A glutamate in a loop of the NUMOD4 motif-containing protein from Chryseobacterium sp. OV279 lay among tyrosine, arginine and lysine side chains of the starting binder, a 117-residue nanobody. All structures here were computed, and calculation rather than measurement decided whether a swap strengthened, weakened or maintained binding.

Target sequence: MLNHSLWEKLGKPLIDKDNPPACLNLSLKNLPEEHWKPTPEFEHRYMISDKGRIKLLSGWTSDHNIFYGEEQIMPLNLMGKGDTQYLYIRLNQKEKRTLLMISRLLYYCFVEKFDMNDKTLVIDNHNEMLWDIDLSKLSLCSFSSLVNRKKEHKNRSKEMVLKKG

Starting nanobody: EVQLVESGGGLVQPGGSLRLSCVGSGRTSGILFTGWYRQAPGQEPEFLARIYVNGDTAYADSVKGRFTISRDLAKSTVYLQMDYLKPEDTAVYYCNALIRFATNKAWGQGTQVTVSS

Folding the sequences together gives this model.
């Protein structure tokens, strides 16, 4: 079960379509060692896994008038351009709709609570591909610290080329 | 880097209890979670329990209610308390850890648990 829309937006990377990366995998089957917990502020409707997947729970409203639908893995989407791309999802509960970055939600849920509304805090994703979110490669930092790290990385890459040249 | 050592295994009667310890050394501040697995001869390894750096826990359905994972941060130690042990719990028990920015998980050497009358 492949998220074809996201796969195309990512430039159709070479993947095992029978076992796609978590961010592209819409199968209800658990991934190896994948564990789920209720999504903060959406505990009645959504689960998040430590692989960064989001599951919509089946069920009814408390008054049994509205059926949420069958259980499904929610397709993630891509926002931004160039080196500022990130995975996101829009979660719905009653009349509340919230856009959440997967890296922020994943870090909050499985590593460390932080003020999700504090715009000065960002998740530095150390993965080679910015959309390939691995819990082990996320860190919480200030926006200014992230800018400095990216600037330092560029300088080291230039230095390596000069030394080889 | 990070080294893990299990201990506390041994021979125990059915219905008995054991507490396993997983002692970490090295740069343990980078551990994101520590888990327990077991493997009987000829079997695939089986996930049992996991404790995340934020204190949250997860358990396999097969051991819920009988096994409890916990930690002592000051001692860099993660425990697996095993109650109501059965002969089918006989296996080598391993701990592992996911470490920030590491290529591979760290694994301990294993400790034998034998449940037999």

Numbering runs sequentially along each chain, not by an antibody scheme. That glutamate, the target's Glu33, shared a polar patch with His35, Lys37 and Asp50. The site also included the target's helical Phe110 and Val111 and a stretch from Leu135 to Leu138. Each trial was made from, and compared with, the working design, the best one so far.

## Trial 1: position 101

Glutamine in place of the binder's Phe101 was disfavored by the calculation. In CDR3, the phenylalanine had rested against the target's His126 and Lys137 and made a backbone-to-backbone hydrogen bond with Ser136. The variant had no reliable pose, but a flexible amide probably replaced that broad ring poorly.

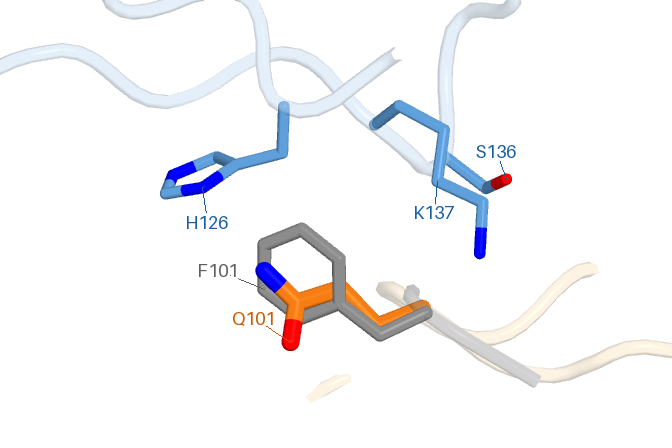
Glutamine (orange) in place of Phe101 (gray), with the target's His126, Ser136 and Lys137 in blue. Only one of the repeated predictions is pictured each time, with dashes for its possible hydrogen bonds; the description keeps to bonds found in a majority of the models.

## Trial 2: positions 52 and 100

With histidine in place of Tyr52 and glutamine in place of Arg100, the nanobody was predicted to bind more weakly. Tyr52, in CDR2, had hydrogen-bonded to the target's Asp50 and lain against both it and Phe110. Arg100, in CDR3, had bonded to the backbone of the target's Leu138. Shorter replacements might have fallen short of these partners, though the pose was uncertain and neither swap could be blamed alone.

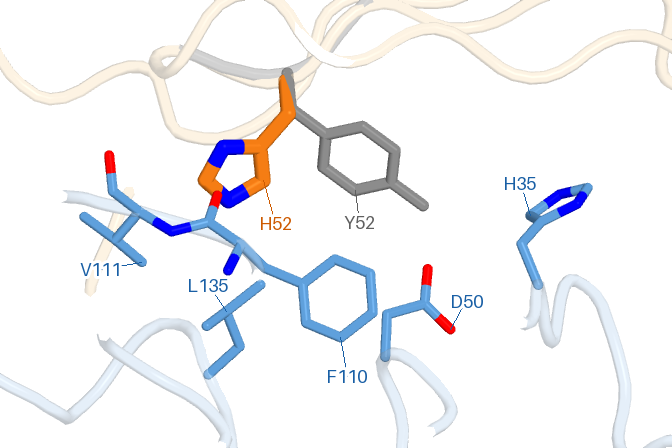
Histidine in place of Tyr52, overlaid on the earlier pose, with the target's Asp50 and Phe110.

## Trial 3: position 32

The calculation disfavored glutamine in place of Leu32. This CDR1 leucine had nestled against the target's Val111 and Ser136. No dependable pose emerged, but burying a polar amide beside valine would plausibly cost favorable contact with water.

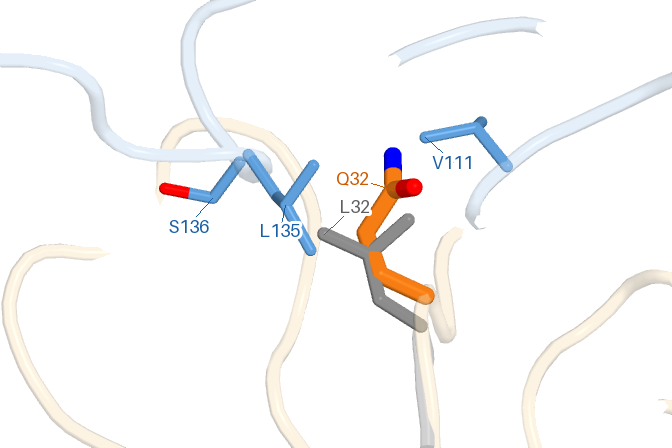
Glutamine in place of Leu32, with the target's Val111, Leu135 and Ser136.

## Trial 4: position 53

Alanine in place of Val53 left predicted binding about the same. The CDR2 valine had leaned on the target's Val111, which alanine only grazed, and the binder's Arg50 lost its hydrogen bond to the target's Glu33 backbone. Neither contact seemed decisive here. The working design kept valine.

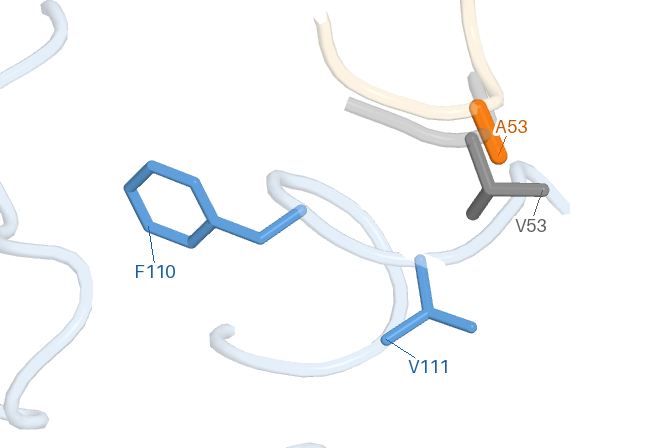
Alanine in place of Val53, with the target's Phe110 and Val111.

## Trial 5: positions 52 and 99

Asparagine in place of Tyr52, together with leucine in place of Ile99, was predicted to weaken binding. Ile99, in CDR3, had only brushed the target's Ser136, whereas Tyr52 had engaged Asp50 and Phe110. Losing the ring was the likelier cause, but the paired swaps and an unresolved pose left that unproven.

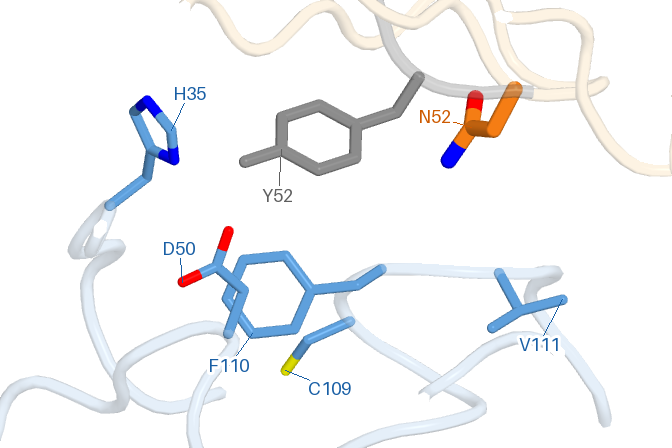
Asparagine in place of Tyr52, with the target's His35, Asp50 and Phe110.

## Trial 6: position 98

The calculation was essentially indifferent to valine in place of Leu98. The CDR3 leucine had sat against the target's Ser136, and the shorter valine scarcely reached it, suggesting that this contact contributed little. Leucine stayed.

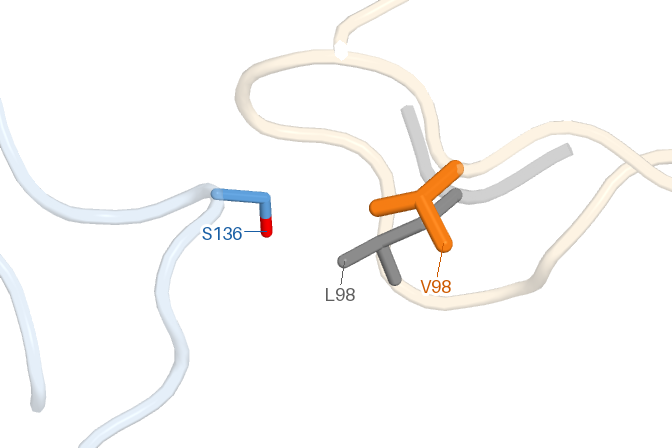
Valine in place of Leu98, with the target's Ser136.

## Trial 7: position 105

Leucine in place of Lys105 was favored by the calculation. The CDR3 lysine had formed a salt bridge with the target's Glu33. Leucine lay against that glutamate instead, and the binder's Leu98 gained contact with the target's Leu135.

Exposed salt bridges often yield little, because both charges must shed water, and Glu33 already had a partner in the binder's Arg50. Nonpolar packing may therefore have been worth more. Leu105 entered the working design.

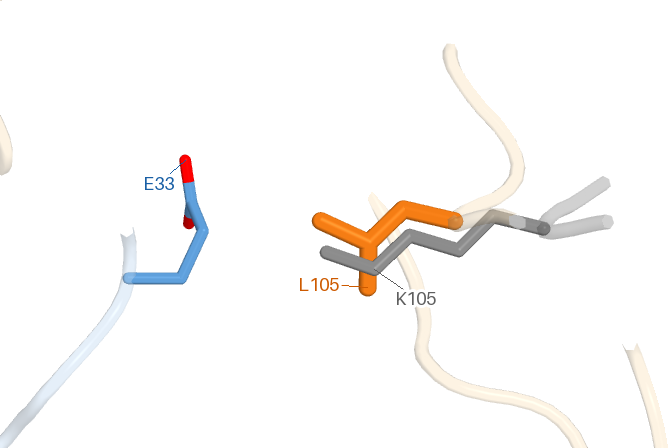
Leucine in place of Lys105, with the target's Glu33.

## Trial 8: positions 32 and 101

A variant with methionine in place of Leu32 and valine in place of Phe101 was predicted to bind much more weakly. Leucine had met the target's Val111 and Ser136, and phenylalanine its His126 and Lys137. Both replacements were nonpolar, hinting that shape mattered too, but the variant could not be placed reliably and the effects were inseparable.

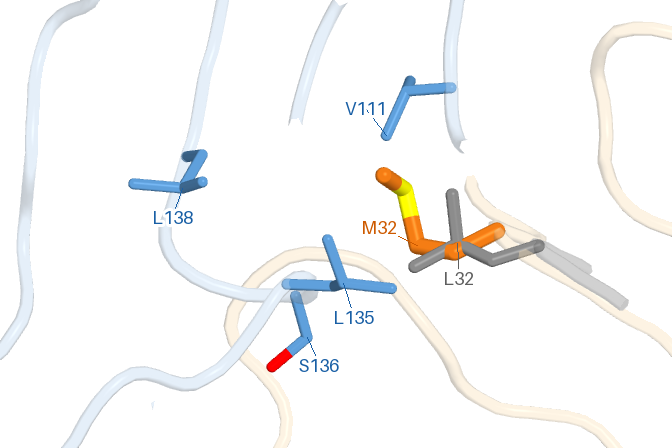
Methionine in place of Leu32, with the target's Val111, Leu135, Ser136 and Leu138.

## Trial 9: positions 53 and 98

Tryptophan in place of Val53 and threonine in place of Leu98 were strongly disfavored as a pair. Valine had touched the target's Val111, and leucine its Leu135 and Ser136. Smaller nonpolar residues had earlier been tolerated at both positions, so crowding by tryptophan or the polarity of threonine might have been responsible. No trustworthy pose was available to decide.

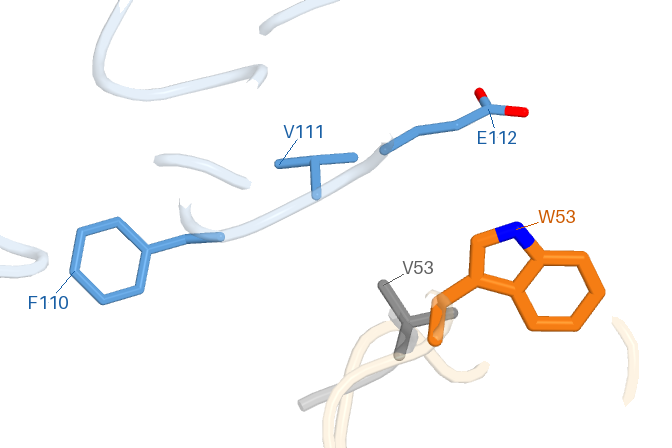
Tryptophan in place of Val53, with the target's Phe110, Val111 and Glu112.

## Trial 10: position 54

With isoleucine in place of Asn54, the nanobody was predicted to bind much more tightly. The CDR2 asparagine had hydrogen-bonded to the backbone of the target's Cys109. Isoleucine gave that up and settled against Phe110, Val111, Glu112 and Lys113, where a helix runs into a loop. Elsewhere, the backbone of the binder's Ala102 gained a hydrogen bond to the target's Lys137.

Even charged residues offer nonpolar carbon surface, and covering this patch probably outweighed a bond that water could also supply. Ile54 joined Leu105 in the working design.

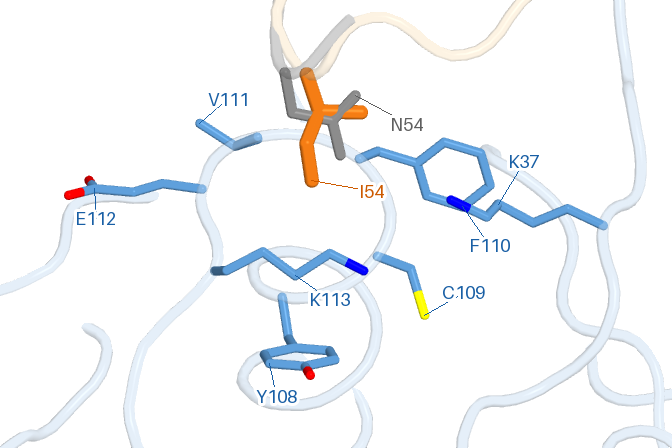
Isoleucine in place of Asn54, with the target's Cys109, Phe110, Val111, Glu112 and Lys113.

## Trial 11: position 52

The calculation strongly disfavored histidine in place of Tyr52, this time as a lone swap. Tyrosine had bonded to the target's Asp50 while resting on Phe110. Histidine is also aromatic and can hydrogen-bond, but its shorter reach perhaps prevented it from serving both partners. The new pose was too uncertain to confirm this.

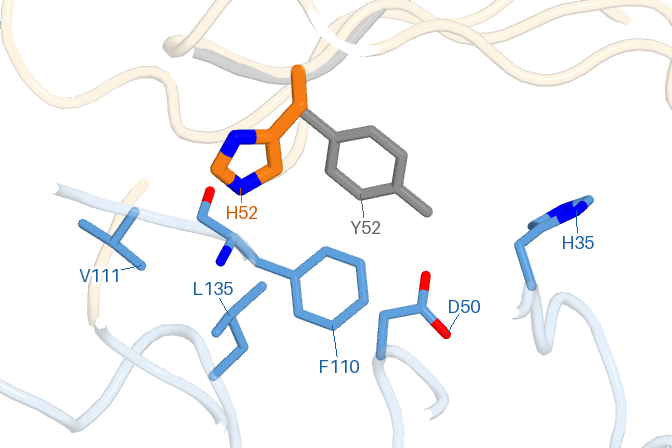
Histidine in place of Tyr52, superimposed on the earlier pose, with the target's His35, Asp50 and Phe110.

## Trial 12: positions 52 and 100

Predicted binding fell sharply with arginine in place of Tyr52 and threonine in place of Arg100. Arginine might in principle have paired with the target's Asp50, but it lacked tyrosine's ring for Phe110. Threonine was probably too short to inherit the bond to the target's Leu138 backbone. With no settled pose, either loss could have mattered.

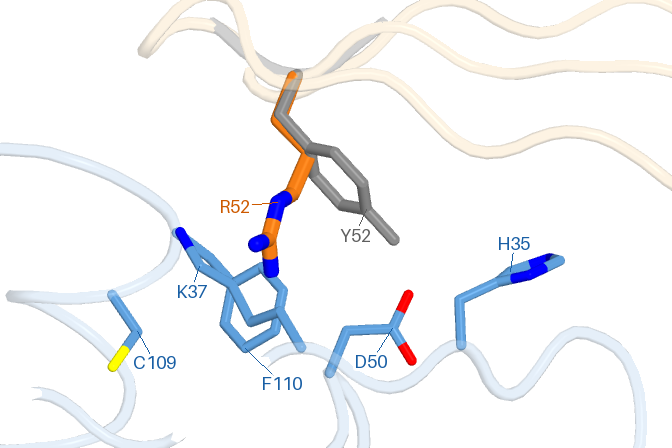
Arginine in place of Tyr52, overlaid on the earlier pose, with the target's Lys37, Asp50 and Phe110.

## Trial 13: position 101

Serine in place of Phe101 was predicted to bind much more weakly. It preserved the backbone hydrogen bond with the target's Ser136 and added one from its own backbone to Lys137, but the packing against His126 and Lys137 disappeared. As with glutamine earlier, the result suggested that the ring's surface was what counted.

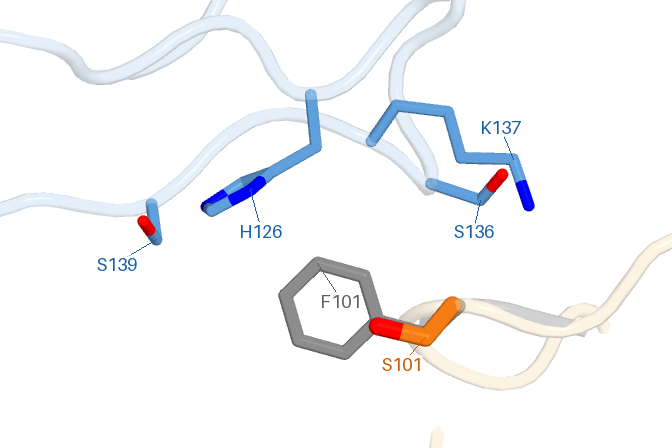
Serine in place of Phe101, with the target's His126, Ser136 and Lys137.

## Trial 14: positions 54 and 100

Tryptophan in place of Ile54, combined with tyrosine in place of Arg100, was heavily disfavored. Isoleucine had fitted along the target's Phe110 to Lys113, and arginine had reached its Leu138 backbone. Bulky, rigid rings may have suited one or both spots poorly, although the model gave no firm pose.

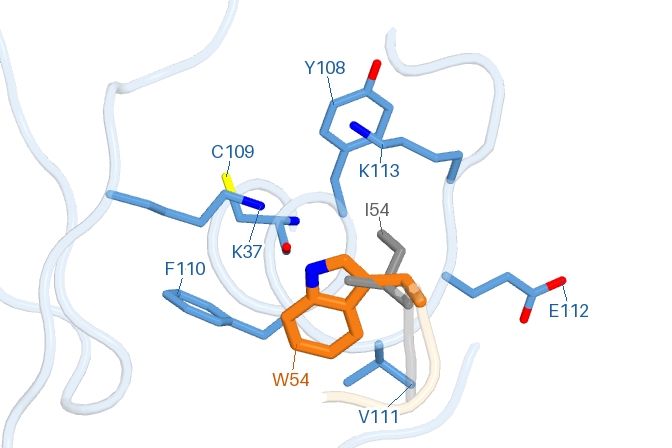
Tryptophan in place of Ile54, superimposed on the earlier pose, with the target's Phe110, Val111, Glu112 and Lys113.

## Trial 15: position 99

Proline in place of Ile99 was disfavored by the calculation. Both residues only skimmed the target's Ser136, but their neighbors changed. The binder's Leu98 lost contact with the target's Leu135, and the backbone bond from the binder's Ala102 moved from Lys137 to Ser136. Proline's constrained backbone may have reshaped CDR3.

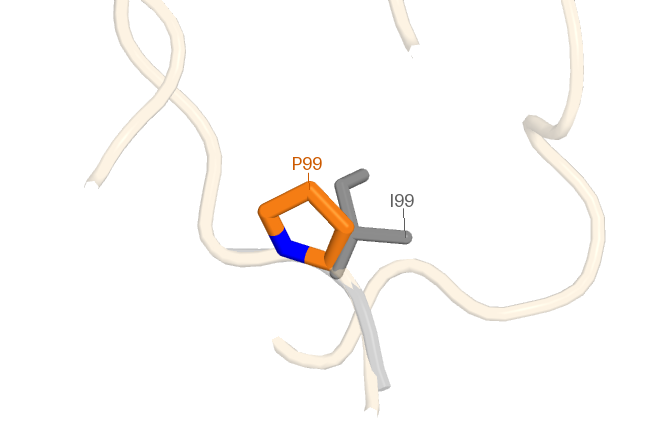
Proline in place of Ile99, with no target residue near enough to be drawn.

## Trial 16: positions 33 and 103

With tyrosine in place of Phe33 and serine in place of Thr103, the nanobody was predicted to bind more tightly. In CDR1, phenylalanine had lightly touched the target's Asp50, and tyrosine lightly touched both Asp50 and Glu33. Position 103, in CDR3, made no persistent target contact either way. These contacts did not explain the gain, and neither swap could take the credit alone. Both were kept.

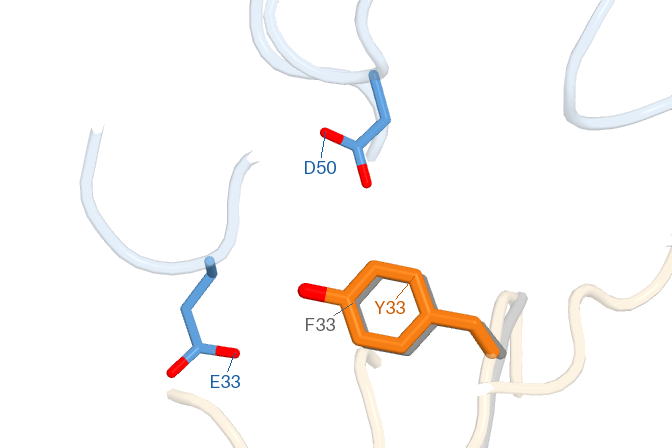
Tyrosine in place of the binder's Phe33, with the target's Glu33 and Asp50.

## The final design

The best design carried Tyr33, Ile54, Ser103 and Leu105. It had a confidently modelled interface and was predicted to bind much more tightly than the starting nanobody.

Final sequence: EVQLVESGGGLVQPGGSLRLSCVGSGRTSGILYTGWYRQAPGQEPEFLARIYVIGDTAYADSVKGRFTISRDLAKSTVYLQMDYLKPEDTAVYYCNALIRFASNLAWGQGTQVTVSS

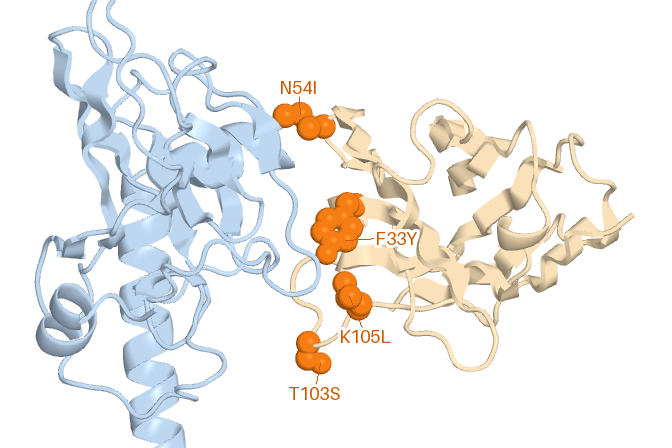
The final complex, with the target pale blue, the binder pale orange and the side chains that differ from the start as orange spheres.

## What the target wanted

The predictions favored well-fitted nonpolar side chains on the binder: isoleucine at 54 against the target's Phe110 to Lys113, leucine at 32 against Val111, and leucine at 105 against Glu33. They also favored keeping the binder's aromatic residues, with Tyr52 spanning the target's Asp50 and Phe110, and Phe101 covering His126 and Lys137. Positions 53 and 98 tolerated smaller nonpolar residues, without gain.

Around these, the modelled polar patch was held by the binder's Arg50, paired with the target's Glu33 and Asp50, and its Asp56, paired with Lys37. The framework's Tyr37 and Phe47 met the target's Glu33 and His35, respectively. None of these binder residues was varied, and Arg100 was replaced only alongside other swaps, always unfavorably.

The calculation argued against glutamine at 32, histidine at 52, small or flexible polar residues at 101, and proline at 99. Less certainly, it argued against tryptophan at 53 or 54. At positions 54 and 105, it favored close nonpolar packing over keeping a hydrogen bond or salt bridge.